# A minibinder against a MoaD/ThiS family protein

The surface this binder covered ran across the strands of a MoaD/ThiS family protein from Actinomycetes, from a loop near its N-terminus to its C-terminal tail. It had a hydrophobic middle and charged edges. All structures and outcomes here came from a model's calculations, with nothing measured at the bench.

Target sequence: MKVRIPATLSQDGRPGLIDVQVPAAGTVGAVLAGLETVVPGATRKIVDEGGRPFRYVNLYVNGDDVRERSGLDTPVREGDELLILPAISGG

Starting binder: SEELEKELNKLLSEDLPAEEYERKAEELAKKAEASKSPSLRRMARETKEALERQYPDPAERAFLFLALMLVYLKRERRKKEEEEEEEQ

This is the structural model for those sequences.
């Protein structure tokens, strides 16, 4: 599945998204762990040492905020897209 | 619209200069504010205002506006698909 990350969250860079292919591994949490395995250091500004997303980071599966579903336990399948964005107004 | 969603998907994966993101975001904001959809007009205005409060860099604001608009469009398409399934 595709994981889309702002360049500014994964590395110092210009505006834009970086697209990374990660195996669909059942849940959002597993996909984030897979992202770190595929690209070491990719989750540095996305999740803390315990694997929890920082409060200033929002996660969307096909446009749905995972906080409105099961959080990191939200199921995913092949063909889904995980988009990672900084939070606004709520931060 | 599905056409706009496809355009944004492609645009946001491209390695564009900051000025191009700014130009595209301004164009999209004008289209959204002229839309017949009250929810799209409101979302665009509120998103723009929130970004102006939180992000001083105009290029970053433009990128985030485009990305958040894409999120909105994907969510709206999913809602329509769910409504159609329920009507069957």
């Amino acid at each position: 599945m595709k994981v889309r990350i702002p360049a500014t969250l994964s590395q110092d860079g210009r505006p834009g998204l970086i697209d990374v292919q990660v195996p669909a591994a059942g849940t959002v949490g597993a996909v984030l762990a897979g992202l770190e395995t595929v690209v070491p250091g990719a989750t540095r500004k996305i999740v803390d040492e315990g694997g929890r997303p920082f409060r200033y980071v929002n996660l969307y599966v096909n446009g749905d905020d995972v906080r409105e579903r099961s959080g990191l336990d939200t199921p995913v399948r092949e063909g889904d897209e995980l988009l990672i964005l900084p939070a606004i107004s709520g931060g | 619209s599905e056409e706009l969603e496809k355009e944004l998907n492609k645009l946001l994966s491209e390695d564009l200069p900051a000025e191009e993101y700014e130009r595209k975001a301004e164009e999209l904001a004008k289209k959204a504010e002229a839309s017949k959809s009250p929810s799209l007009r409101r979302m665009a205005r509120e998103t723009k205002e929130a970004l102006e409060r939180q992000y001083p860099d105009p290029a970053e604001r433009a990128f985030l506006f485009l990305a958040l608009m894409l999120v909105y469009l994907k969510r709206e398409r999913r809602k329509k698909e769910e409504e159609e399934e329920e009507e069957q």

At the start, the binder's first helix lay beside target R4, L17 and D19, and its third met target I88. Its fourth crossed target P86, L85 and Y60 and reached the acidic D64, E68 and E81. Every change was made in the binder, and each candidate was compared with the working design, the best one up to that point.

## Helix 1 and the loop after it

With N9E/E60Y, predicted binding was essentially unchanged. Binder E9 traded asparagine's hydrogen bonds to target R4 for a salt bridge, but sat near the like-charged target E81. Binder Y60 gained a hydrogen bond to target T8 and touched P15, while binder L12 lost hold of target L17. Gains and losses may have cancelled, and the starting design stayed.

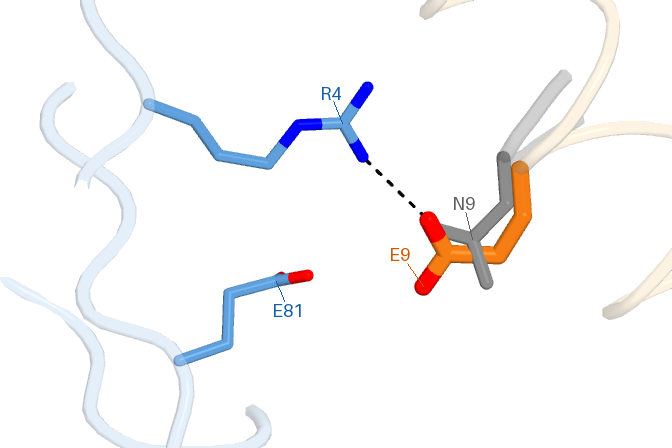
Binder N9E beside target R4 and E81, with the old side chain gray, the new one orange and target residues blue. Throughout, dashed lines are the polar contacts of just the one model drawn; the text counts only contacts that most of the models share.

Predicted affinity fell with S13N/D15Y. Binder N13 kept serine's hydrogen bonds to target R4 and D19. At binder position 15, a salt bridge to target R14 became a hydrogen bond and packing, so the missing charge may have contributed.

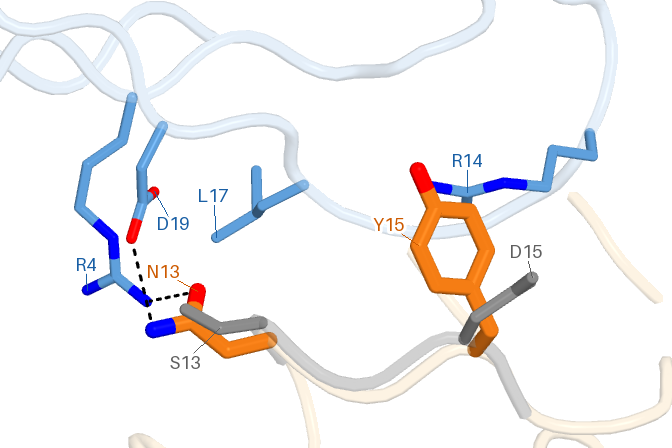
Binder S13N/D15Y with target R4, R14, L17 and D19.

## Helix 4 and the helix 1 edge

L68I/R75Y was predicted to be harmful. Binder L68 had rested on target L85 and I88, whereas isoleucine, which branches closer to the backbone, reached only I88. Binder Y75 gave up arginine's salt bridge to target E68 and merely grazed G63. Either loss could have mattered.

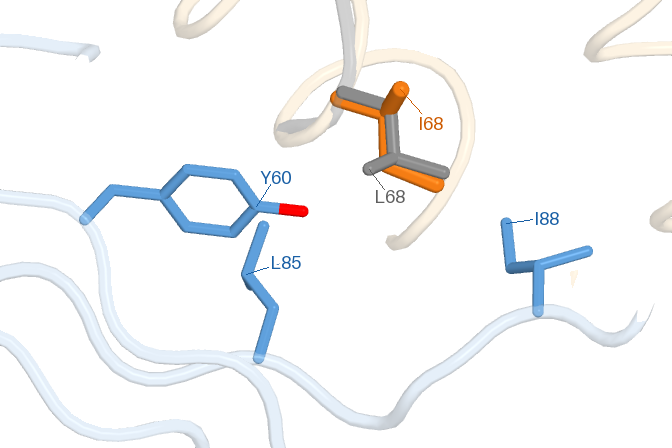
Binder L68I with target Y60, L85 and I88.

S13Y/E60Y was predicted to destabilize the complex. Binder Y13 lay against target R4 and D19 but no longer hydrogen-bonded to R4, and binder N9 lost its backbone bond to that arginine. Binder Y60 made only glancing contact. Since E60Y had been tolerated in another pairing, the bulky ring at 13 was the likelier cause.

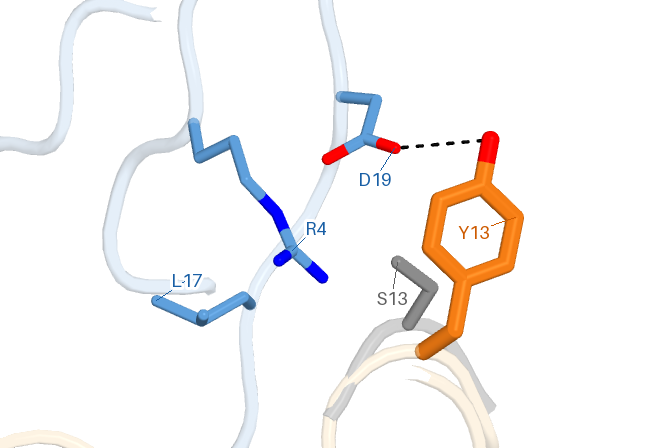
Binder S13Y with target R4, L17 and D19.

For L12A/R53M, predicted binding was sharply reduced, and the model could not place the binder with confidence. Binder L12 had both packed against target L17 and hydrogen-bonded to it, backbone to backbone, while binder R53 had no stable partner. That suggested alanine was too small to support the pairing.

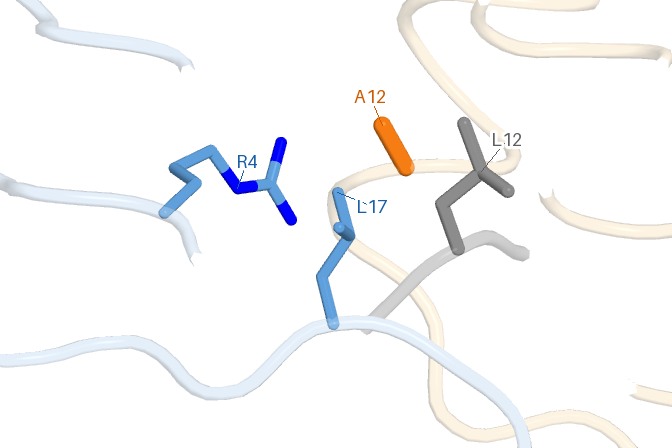
Binder L12A with target R4 and L17.

L16M/L68I lowered predicted affinity. Neither leucine nor methionine at binder position 16 engaged the target consistently, and binder I68 again missed target L85. The same loss in both isoleucine candidates suggested that this position needed reach as well as hydrophobicity.

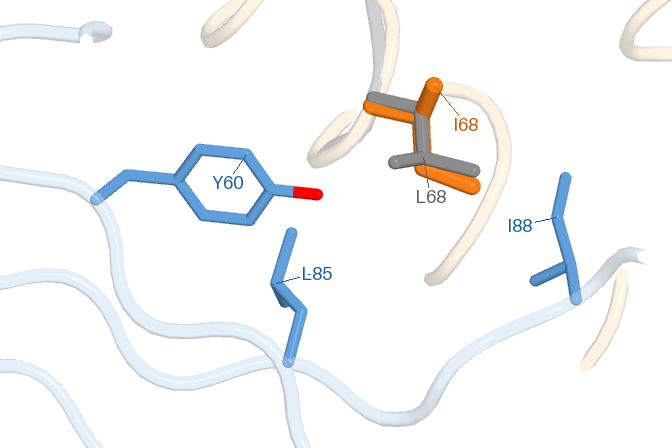
Binder L68I, from the L16M/L68I candidate, with target Y60, L85 and I88.

## The target's last strand and tail

A50K/L68Y was predicted to be helpful and became the working design. Binder Y68 kept leucine's contacts with target L85 and I88, added packing on target Y60, and hydrogen-bonded to target N58 and the backbone of P86. Tyrosine suits such a spot, offering a ring to the hydrophobic side chains and a hydroxyl to the polar groups among them. Binder K50 extended alanine's contact with target I88 along the tail to S89 and G90, so the gain could have come from either change or both.

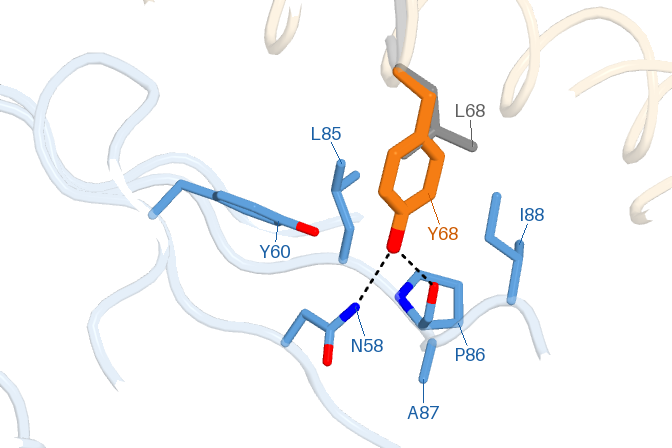
Binder L68Y with target N58, Y60, L85, P86, A87 and I88.

Predicted affinity dropped steeply with L12H/L70D. Binder H12 only brushed target L17, without the backbone bond, and binder D70 lost leucine's faint contact with target R4. Binder N9 also let go of R4, and binder F63 of target P6. Putting polar groups in place of both leucines seemed to loosen this whole side.

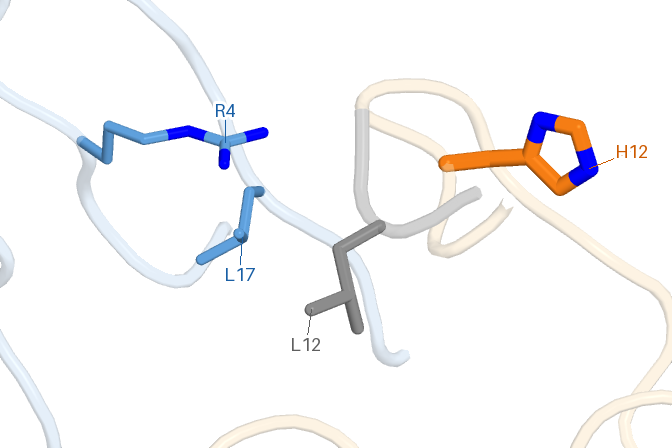
Binder L12H with target R4 and L17.

L12Y/Q54L was predicted to be very harmful. Binder Y12 still packed on target L17, but the backbone pairing was gone, as were binder S13's hydrogen bonds to target R4 and D19. Binder L54 kept contact with target I88 but, lacking glutamine's amide, could not bond to the backbone of S89. Hydrophobic contact apparently did not make up for the lost polar links.

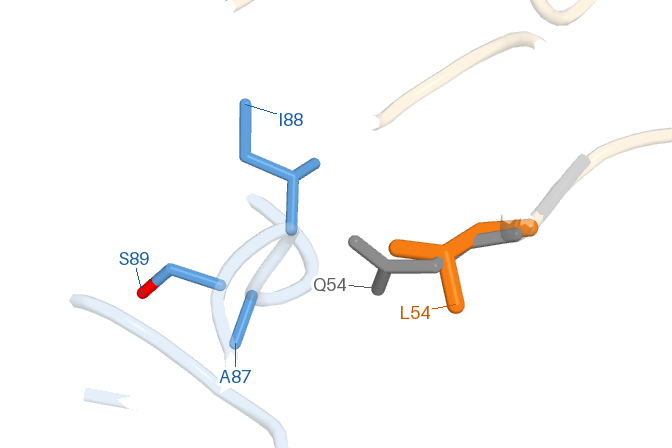
Binder Q54L with target A87, I88 and S89.

L51F/Y68F was predicted to destabilize the complex severely. Binder F51 touched target I88, as leucine had. Binder F68 stayed on target L85 and I88 but lost the packing on target Y60 and, with no hydroxyl, the bonds to N58 and P86. Binder K50 also slipped off target S89 and G90. This argued for the hydroxyl, although the larger ring at 51 may have shared responsibility.

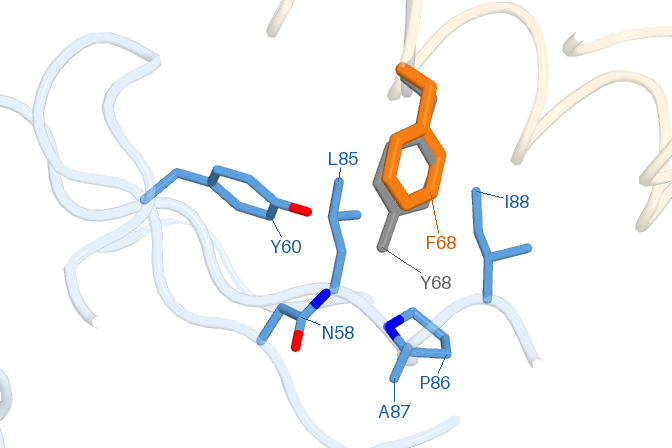
Binder Y68F with target N58, Y60, L85, P86, A87 and I88.

## Around the target's prolines

With Y21F/E60F, predicted binding was improved, and both changes joined A50K/L68Y in the working design. Binder F21 covered target G16 as well as P15. Binder F60 packed on target P86, where glutamate had only skimmed T8. Aromatic rings sit well on prolines, which may explain the gain, though neither change was tried alone. Binder E14 also gained a backbone bond to target R14, while binder N9's backbone bond to target R4 and binder S13's bond to target D19 disappeared.

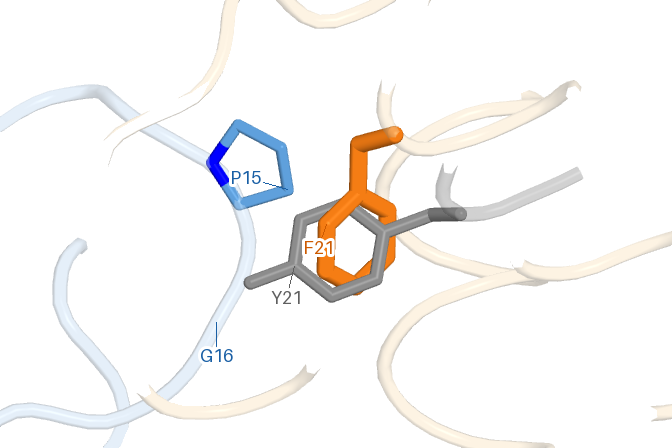
Binder Y21F with target P15 and G16.

## The charged rim and its neighbours

E14A/R78K was predicted to be harmless but brought no gain, so it was not kept. Binder A14 still bonded to target R14 through its backbone, which needs no particular side chain. Binder K78 preserved the salt bridge to target D64, though not arginine's bond to the backbone of target N62.

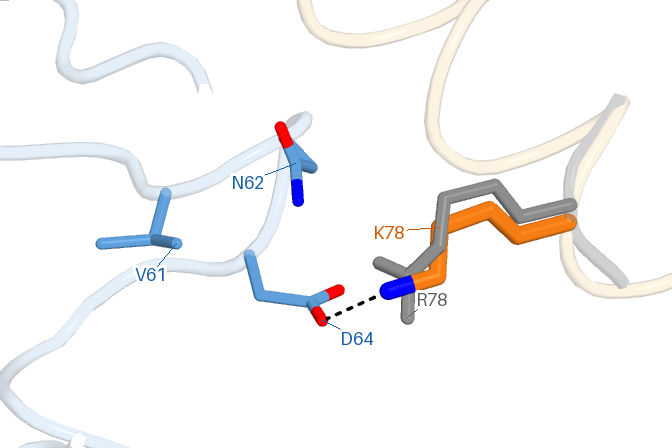
Binder R78K with target V61, N62 and D64.

A59N/R75N left predicted affinity about where it was, and the working design stood. Binder position 59 hardly met target P15 in either form. The salt bridges from binder position 75 to target E68 and from binder D15 to target R14 both vanished, while binder V71 gained contact with target G63. Neither bridge appeared essential here.

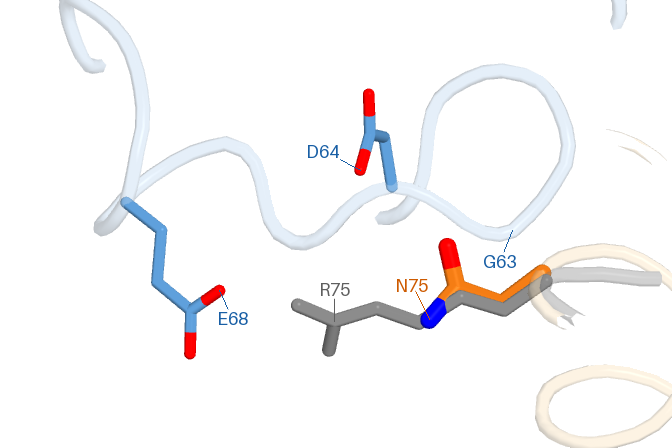
Binder R75N with target G63, D64 and E68.

R53D/L64M also made no clear difference to predicted binding and was set aside. Binder R53 had only grazed target S89, so aspartate had little to lose. Binder M64 packed on target P86 as leucine had, suggesting room for another hydrophobic side chain of similar size.

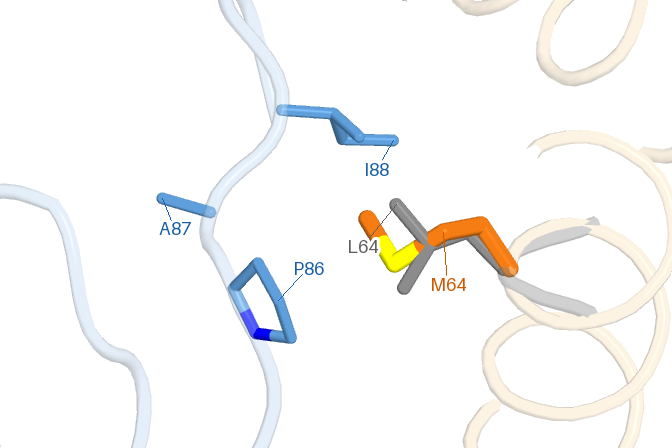
Binder L64M with target P86, A87 and I88.

L12K/R78K was predicted to be severely harmful, leaving no reliable bound arrangement to inspect. R78K had been tolerated alongside E14A, so suspicion fell on binder K12, which replaced the leucine that had packed on target L17 with a charged side chain.

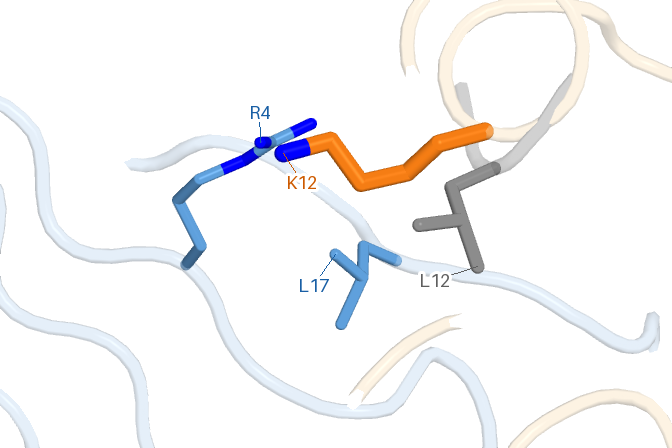
Binder L12K, laid onto the earlier design's pose, with target R4 and L17.

Predicted binding was reduced by T47S/R75T. Binder S47 lost threonine's light touch on target I88, and binder T75 exchanged the salt bridge to target E68 for a hydrogen bond to the backbone of G63. Because R75N had shed that bridge without evident cost, the contacts did not readily explain the decline.

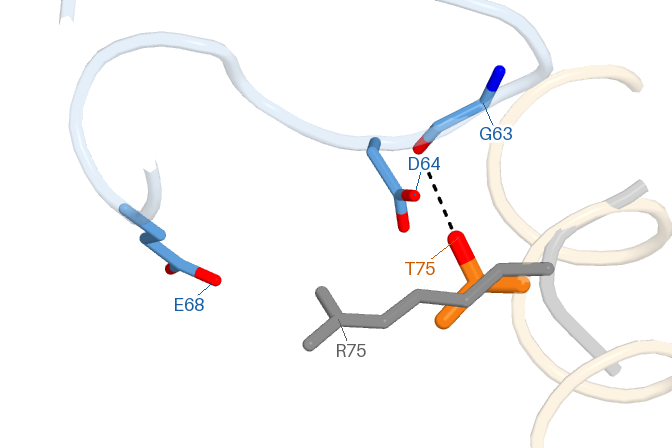
Binder R75T with target G63, D64 and E68.

## What this surface asks of a binder

The best design carried Y21F/A50K/E60F/L68Y, and its predicted binding was far better than the starting design's, with a confidently modelled interface.

Final binder: SEELEKELNKLLSEDLPAEEFERKAEELAKKAEASKSPSLRRMARETKEKLERQYPDPAFRAFLFLAYMLVYLKRERRKKEEEEEEEQ

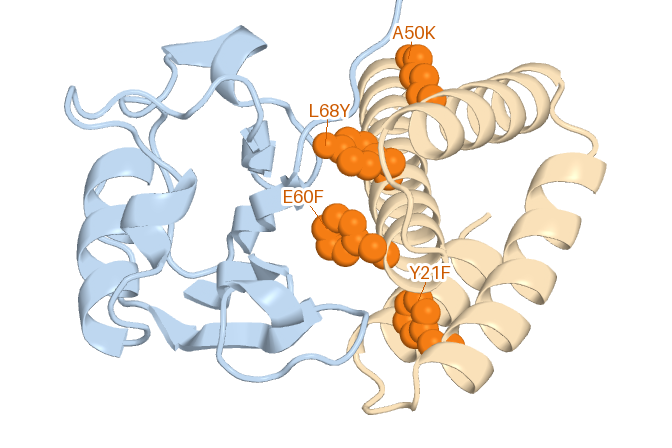
The whole final complex, with the target pale blue, the binder pale orange and the side chains that differ from the start as orange spheres.

The predictions favored leucine at binder position 12, packed on target L17 with their backbones paired. Every candidate with alanine, histidine, tyrosine or lysine there fared far worse, though each carried a second change. At binder position 68 they favored tyrosine, whose ring lay among target Y60, L85 and I88 and whose hydroxyl reached N58 and P86.

Around these, the favored binder had phenylalanines at 21 and 60 against the target's prolines, supported by hydrophobic side chains at 63, 64, 67 and 71. Binder K50, L51 and Q54 held the target's tail, with glutamine bonding to its backbone. At the rim, a small polar residue at binder position 13 suited target R4, and either arginine or lysine at binder position 78 suited target D64. Binder positions 14, 53 and 59 appeared more forgiving.

The predictions argued most strongly against replacing binder L12. They also weighed against isoleucine or phenylalanine at binder position 68 and, more tentatively, against tyrosine at the polar binder positions 13 and 15.